# Designing a minibinder for a nanohaloarchaeal ABM domain

How does a small protein hold on to a surface covered in charge? The site on this ABM domain-containing protein from Candidatus Nanohaloarchaea is mostly helical and rich in acidic side chains, with some basic residues and a few hydrophobic ones. Water already solvates charged groups well, so a binder has to offer them something better.

Target sequence: MTDVKLSYCEVKPGKAEKLRSWYRELQQRSDEVEESLKHEKMFTETAFIQEYRDDKFLFVYMESEDINEAEEAGNEEKFDIDEEHHEVLNNCLTGDWSTLEAIGHMTSPER

Starting binder, 82 residues: SEREARLKQIIRPLQSRIRAIMNQAEAQGADQDPEIAGQIALLRQLLKQAISANLDDDFDLAETLSQQIAALVAKVEGKLGN

This is the structural model for those sequences.
């Protein structure tokens, strides 16, 4: 059925606004993003930023039939927007990703 | 801003040319030539470095990298018959 993943990574000092700006650009380039998501077979990707005291984290929630296959397809960087996206993330994040344990996933058939 | 203008007017056009080279090389089978494959790999590495330099507002470095990319792109385009 649907596979889900929530991962997070620490944001480098001074990079949070660059991340916000990049995700705003992704929303504006929706046709390119949709084409990339279709290629990856990624149903949904949602990014959250948490700022707690001096610590900042990016959380990324994904839904796919197979998250591992979707991520592997994205690593191909078939589209320019994927290449830009990965470089923005490499520039702004420390690179030490953690994945949370999914303990429940409930969806409406009317979605 | 200089960051936004450089990304849109210089870096992304070079990225597009590199993608076109990759597609053309694959279609011709030229991606099997170690020299062409190595030049494409270098182009992609330089592009990532240019994007990163621009994100850090290191515009001197971004310009230097962009010039290196442009020169190598033209060379590879010539080898593929463009």
């Amino acid at each position: 059925m649907t596979d889900v993943k929530l991962s997070y990574c620490e944001v480098k000092p001074g990079k949070a606004e660059k991340l916000r700006s990049w995700y705003r650009e992704l929303q504006q380039r929706s046709d390119e993003v949709e084409e990339s998501l279709k290629h990856e077979k990624m149903f949904t990707e949602t990014a959250f930023i948490q700022e707690y005291r001096d610590d900042k984290f990016l959380f990324v929630y994904m839904e796919s039939e197979d998250i591992n296959e979707a991520e592997e397809a994205g690593n191909e960087e078939k589209f320019d927007i994927d290449e830009e996206h990965h470089e923005v993330l490499n520039n702004c994040l420390t690179g030490d990703w953690s994945t949370l344990e999914a303990i429940g996933h409930m969806t409406s058939p009317e979605r | 801003s200089e960051r936004e203008a450089r990304l849109k007017q210089i870096i992304r056009p070079l990225q597009s040319r590199i993608r076109a080279i990759m597609n053309q090389a694959e279609a011709q089978g030229a991606d099997q030539d170690p020299e062409i494959a190595g030049q494409i790999a270098l182009l992609r590495q330089l592009l990532k470095q240019a994007i990163s330099a621009n994100l850090d507002d290191d515009f001197d470095l971004a310009e230097t990298l962009s010039q290196q990319i442009a020169a190598l792109v033209a060379k590879v385009e010539g080898k593929l018959g463009n």

All structures and binding effects here come from computed models of the complex, not from experiments. Every replacement is in the binder, and each design is built on and compared with the working design, the best so far.

## L7P/R44K/L55E

In helix 1, Leu7 grazes target Glu84. In helix 2, Arg44 forms salt bridges with target Glu77 and Glu83, while Leu55 rests on target Val88 and Asn91 and hydrogen-bonds through its backbone to Lys18. What does L7P/R44K/L55E do?

Prediction: The combination is strongly deleterious, and no reliable complex emerges. Proline may disrupt the helix and glutamate may suit Val88 poorly, but the effects cannot be separated.

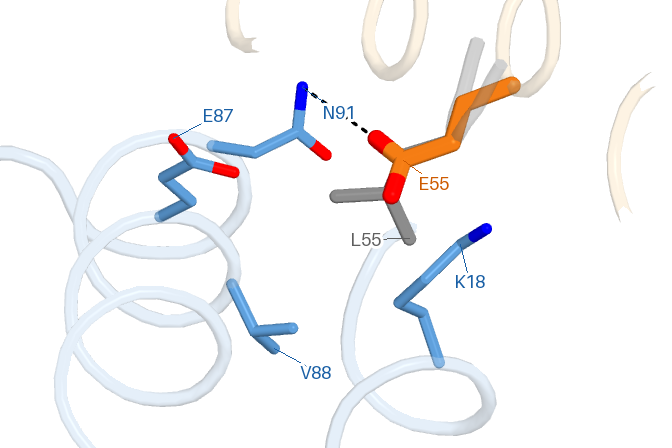
L55E with target Lys18, Glu87, Val88 and Asn91; close-ups show the old side chain in gray, the new in orange and target residues in blue. These views use one predicted model apiece and draw its polar contacts as dashes; a bond that most other predictions lack is treated as absent in the text.

## K48F

Lys48, in helix 2, pairs with target Glu77 and lies against Glu87. How does K48F fare?

Prediction: The modelled interaction gets much weaker, leaving the binder's placement uncertain. An uncharged ring is probably a poor partner for these carboxylates.

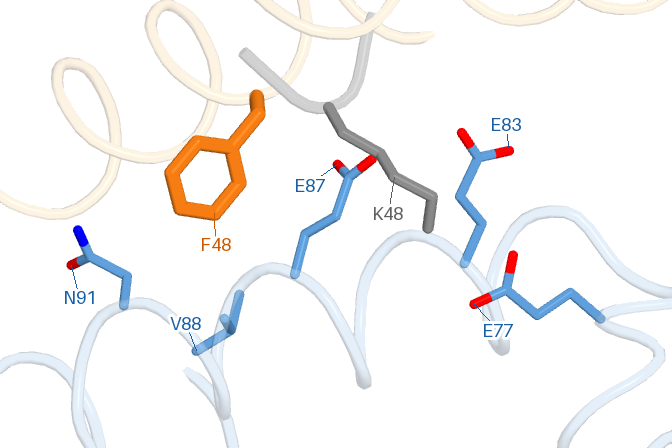
K48F with target Glu77, Glu83 and Glu87.

## R12S

Arg12, in helix 1, bridges target Glu25 and Glu84, though it also sits near the like-charged Arg29. What follows from R12S?

Prediction: It is highly damaging, and the model finds no dependable binding mode. Serine lacks both reach and charge, which likely costs more than escaping Arg29 saves.

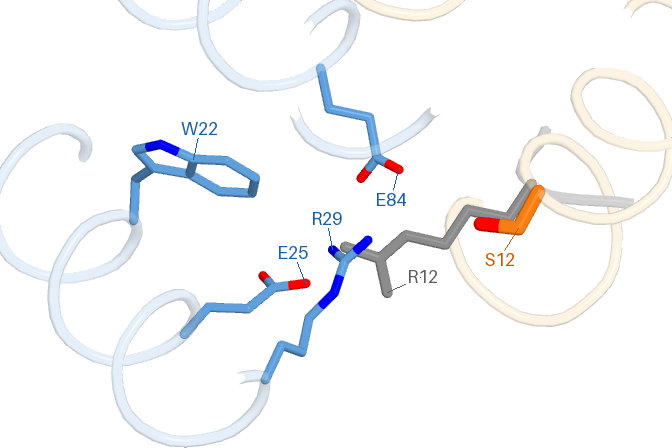
R12S with target Trp22, Glu25, Arg29 and Glu84.

## Q15E

From helix 1, Gln15 leans on target Asp80 and hydrogen-bonds to its backbone and to Glu83. What is the effect of Q15E?

Prediction: Modelled binding weakens sharply, with no trustworthy pose. Glutamate keeps the shape but cannot donate hydrogen bonds, and its acidic neighbours probably repel it.

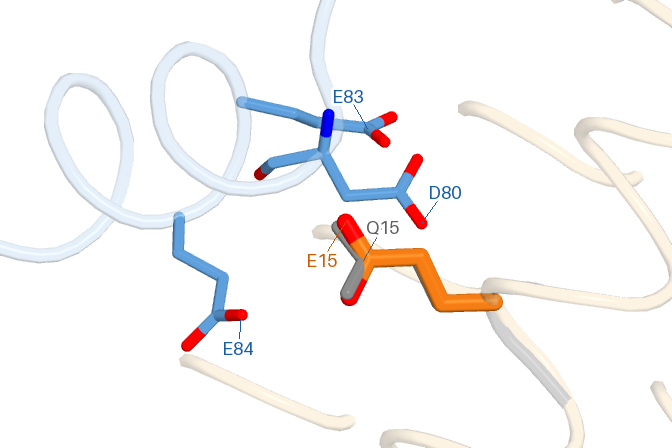
Q15E, laid onto the earlier design's pose, with target Asp80, Glu83 and Glu84.

## Q15F/K48R/D56E

Gln15 contacts target Asp80 and Glu83, and Lys48 contacts Glu77 and Glu87. Asp56, in helix 2, pairs with target Lys15 and hydrogen-bonds to Asn91. What about Q15F/K48R/D56E?

Prediction: Together they are very deleterious, and the complex is poorly defined. Losing the Gln15 amide is a plausible cause, although the two charge-preserving replacements may also contribute.

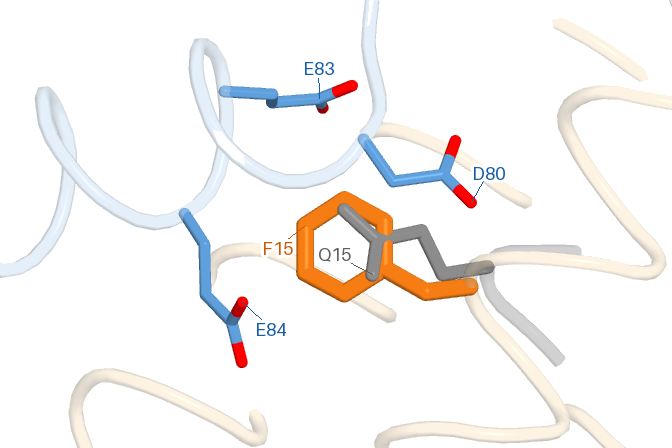
Q15F with target Asp80, Glu83 and Glu84.

## D56H

Asp56 engages target Lys15 and Asn91. What happens with D56H alone?

Prediction: The modelled interaction becomes far weaker, without a credible docked arrangement. Histidine is bulkier and presumably misses the negative charge that attracts Lys15.

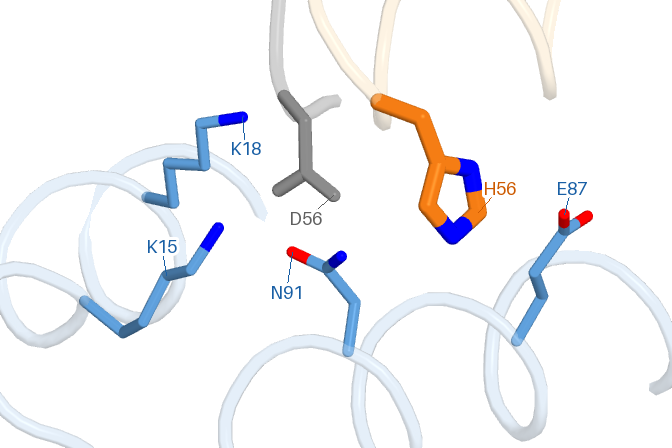
D56H with target Lys15, Lys18, Glu87 and Asn91.

## R19E

Arg19, in helix 1, hydrogen-bonds to the backbone of target loop residues Glu77 and Lys78, lies against Lys78 and Phe79, and forms salt bridges with Asp80 and Glu83. How does the complex respond to R19E?

Prediction: The replacement is severely damaging, and the binder has no clear placement. Reversing the charge likely turns attraction into repulsion while removing the donors that hold the loop.

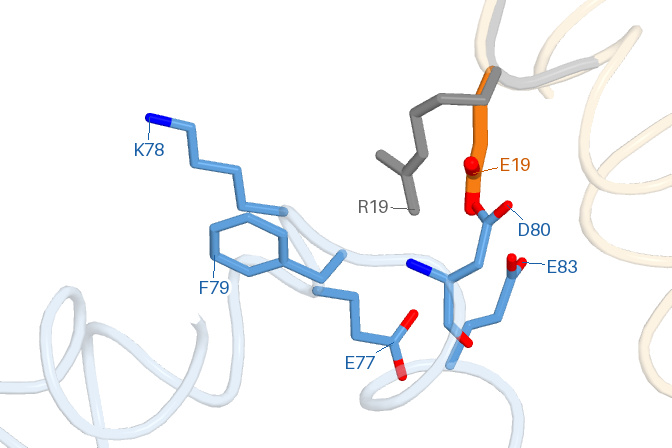
R19E, laid onto the earlier design's pose, with target Glu77, Lys78, Phe79, Asp80 and Glu83.

## K48Q

Lys48 contacts target Glu77 and Glu87. What does the polar replacement K48Q bring?

Prediction: It is strongly deleterious, again without a reliable pose. Since glutamine and phenylalanine both fare badly, the positive charge seems to matter here.

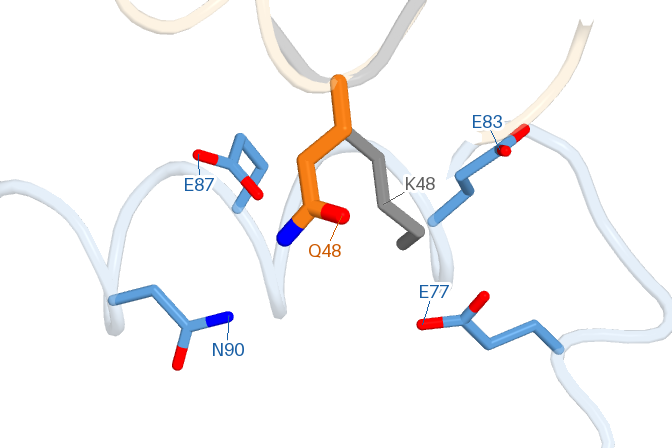
K48Q, laid onto the earlier design's pose, with target Glu77, Glu83 and Glu87.

## L47K

Leu47, in helix 2, only brushes target Glu83. What comes of L47K?

Prediction: The modelled interaction gets much stronger, and this becomes the working design. Lys47 forms a salt bridge with Glu83. Elsewhere, binder Glu4 pairs with target Lys18, binder Lys8 pairs with target Glu25, and binder Ser16 hydrogen-bonds to target Asp80. Binder Arg3 no longer crowds target Lys18, while binder Lys48 loses its bridge to Glu77 and Ser52 its contact with Glu87. The gain may reflect this wider resettling as much as the new bridge.

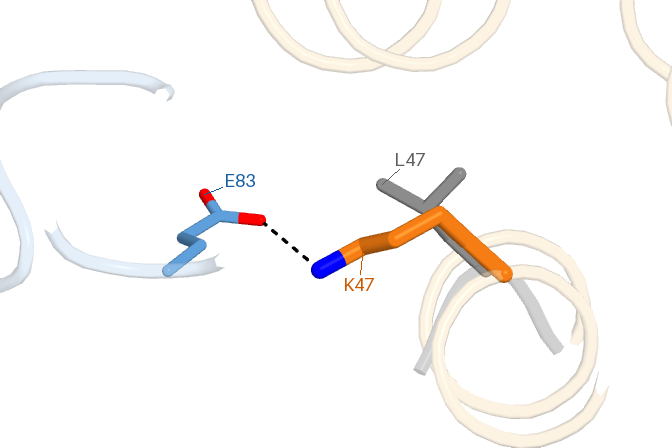
L47K with target Glu83.

## I51L/L55V/D57P

In helix 2, Ile51 rests on target Glu87, while Leu55 covers Val88 and Asn91 and now hydrogen-bonds through its backbone to target Lys15. In the following loop, Asp57 pairs with target Lys18. How does I51L/L55V/D57P compare?

Prediction: The set is highly damaging. Leu51 and Val55 retain their packing, but Pro57 scarcely reaches Lys18. The binder's Glu4 and Asp56 also lose their salt bridges, and Ser52 a hydrogen bond to target Asn91. These losses probably outweigh new contacts with target Glu83 and Glu87, though no single replacement can be blamed.

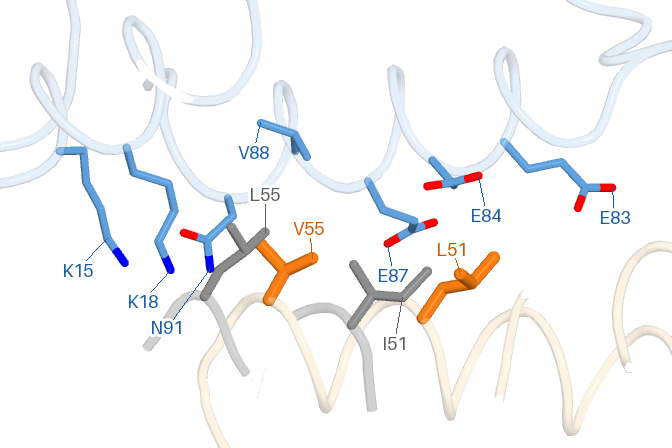
L55V and I51L with target Lys15, Lys18, Glu87, Val88 and Asn91.

## L43A

Leu43, in helix 2, has no lasting contact with the target. Does L43A matter?

Prediction: The modelled interaction gets weaker. Ala43 makes no steady contact either, yet binder Glu4 and Lys8 lose their salt bridges and Gln15 shifts toward target Glu84. Leucine may help position the helices through packing inside the binder.

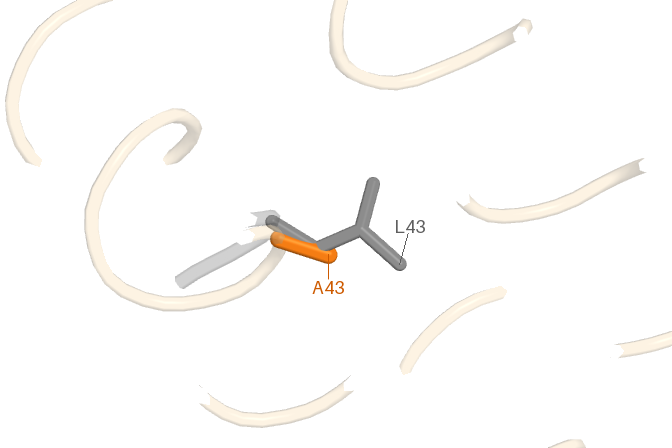
L43A, with no target residue near enough to draw.

## A53S

Ala53, also in helix 2, does not steadily touch the target. What does A53S change?

Prediction: It is neutral and is not carried forward. Ser53 likewise stays clear, so its hydroxyl apparently has little to offer.

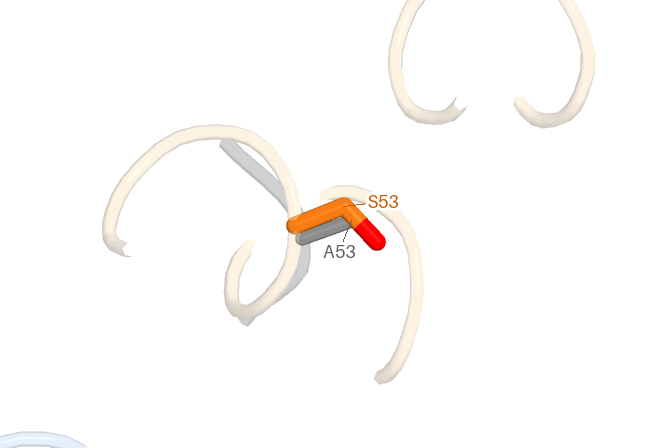
A53S, with no target residue within drawing range.

## Q39E

Gln39 is another helix 2 residue without a regular target partner. What is the result of Q39E?

Prediction: The replacement is tolerated, with essentially no change, and the working design stays. Glu39 is probably too far from the target's acids to be repelled much.

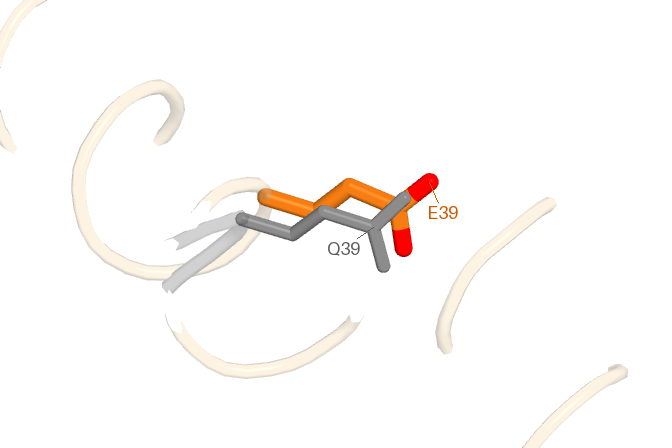
Q39E, with no target residue close enough to show.

## S52T

Ser52, in helix 2, hydrogen-bonds to target Asn91 through both backbone and side chain. How does S52T perform?

Prediction: A large weakening appears in the modelled interaction. Thr52 only skims Glu87 and Asn91, and the hydrogen bonds are gone. Its extra methyl group may prevent the close approach that serine allows.

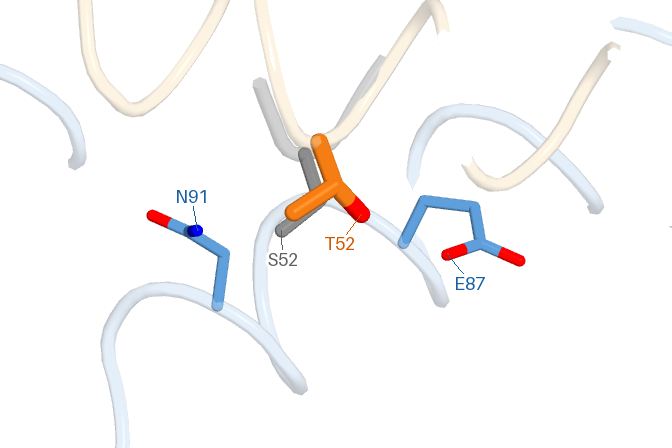
S52T with target Glu87 and Asn91.

## Q15Y

Gln15 still hydrogen-bonds to target Asp80 and Glu83. What does Q15Y do there?

Prediction: It is deleterious. Tyr15 lies against Glu84 without those bonds, and binder Ser16 lets go of Asp80. Binder Lys47 and Ile51 gain contacts, evidently too little to compensate. As with the other variants here, the amide seems hard to replace.

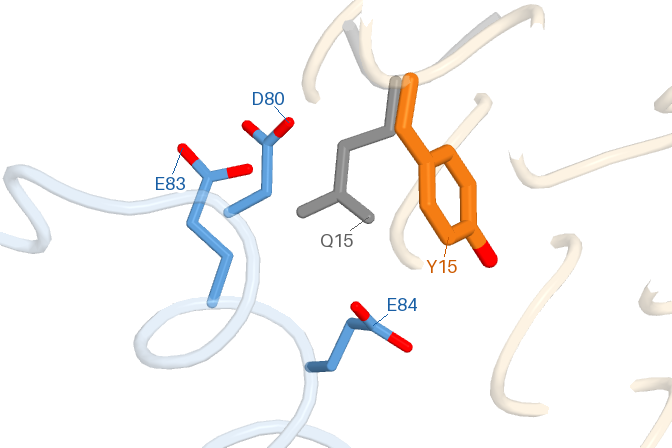
Q15Y with target Asp80, Glu83 and Glu84.

## A20Q/K47L/I51R

Ala20, in helix 1, has no steady target partner, Lys47 pairs with target Glu83, and Ile51 rests on Glu87. Where does A20Q/K47L/I51R lead?

Prediction: The modelled interaction gets far weaker. Gln20 stays uninvolved, and Leu47 just brushes Glu83. Arg51 takes over the bridge to Glu83 and still lies against Glu87, while binder Ser16 loses its bond to target Asp80. These contacts do not explain so large a drop.

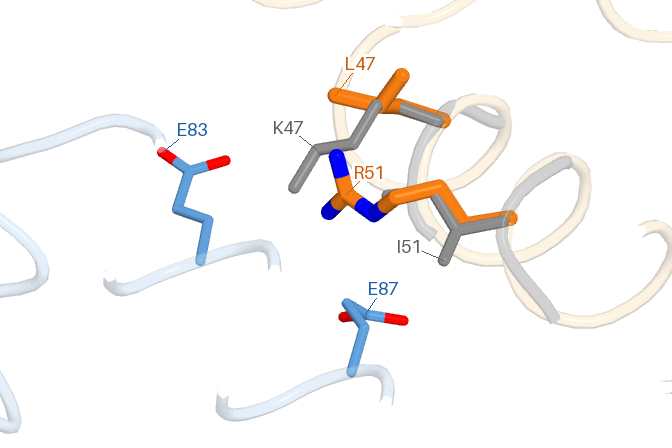
I51R and K47L with target Glu83 and Glu87.

## L55H

Leu55 covers target Val88 and Asn91, with a backbone hydrogen bond to Lys15. What is the outcome of L55H?

Prediction: It is very damaging, and no convincing complex forms. A flat, polar ring probably fits against Val88 less well than leucine does.

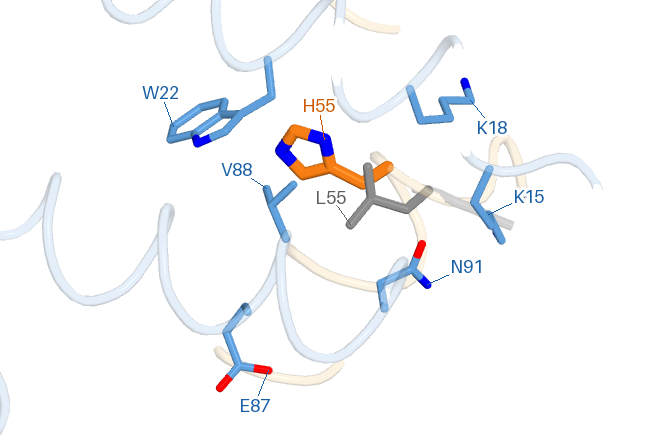
L55H with target Lys15, Lys18, Val88 and Asn91.

## A5E/Q39E/K47L

Ala5 in helix 1 and Gln39 in helix 2 make no steady target contact, while Lys47 pairs with target Glu83. What does A5E/Q39E/K47L produce?

Prediction: The combination is beneficial and becomes the working design. Neither glutamate steadily touches the target, Leu47 only grazes Glu83, and binder Ser16 loses its bond to target Asp80. The contacts do not account for the gain. Q39E alone is neutral and A5E is never tested alone, so credit cannot be assigned, but the Lys47 bridge appears dispensable in this setting.

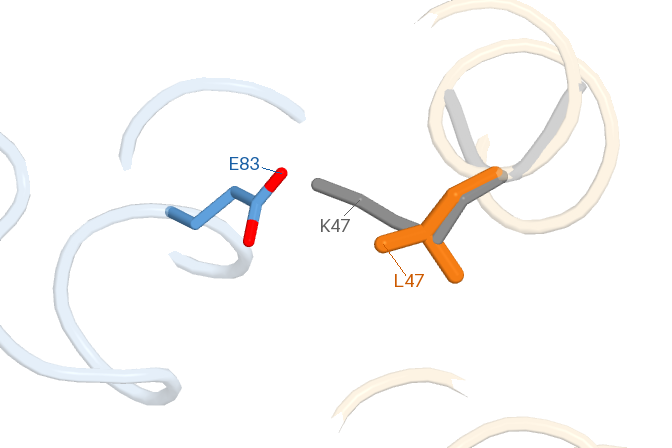
K47L with target Glu83.

## What this target wants from a binder

The best design overall carries A5E/Q39E, with position 47 back to leucine. Its interface is confidently modelled, and its predicted interaction is much stronger than that of the start.

Final binder: SEREERLKQIIRPLQSRIRAIMNQAEAQGADQDPEIAGEIALLRQLLKQAISANLDDDFDLAETLSQQIAALVAKVEGKLGN

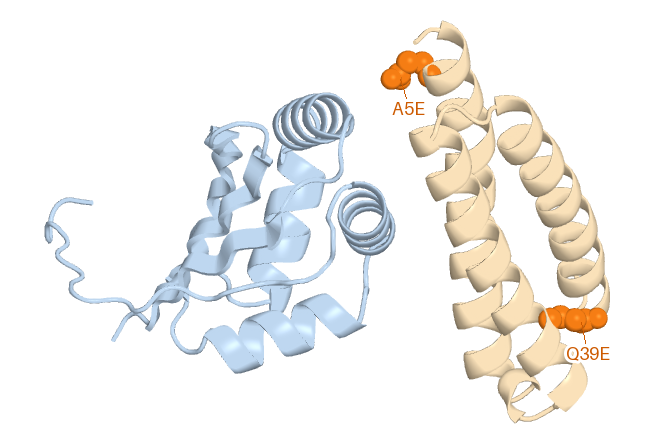
The whole final complex, with the target in pale blue, the binder in pale orange and side chains that differ from the start as orange spheres.

The predictions favor matching charge patch by patch. On binder helix 1, Arg12 and Arg19 offer long, positive side chains to the target's acids, Lys8 pairs with target Glu25, and Gln15 supplies a neutral amide for Asp80 and Glu83. Acidic binder residues belong opposite the target's lysines: Asp56 at Lys15, and Glu4 and Asp57 at Lys18.

On helix 2, the models favor Lys48 and an aliphatic residue at 51 against target Glu87, a small serine at 52 for Asn91, and leucine at 55 over Val88. Leu43 is worth keeping despite lacking direct contact, whereas positions 39 and 53 tolerate modest changes.

The predictions argue against acids at binder positions 15 and 19, rings at 15, 48, 55 and 56, shortening Arg12, and branching at 52. An added salt bridge does not guarantee a predicted gain, so each replacement is best judged across the whole interface.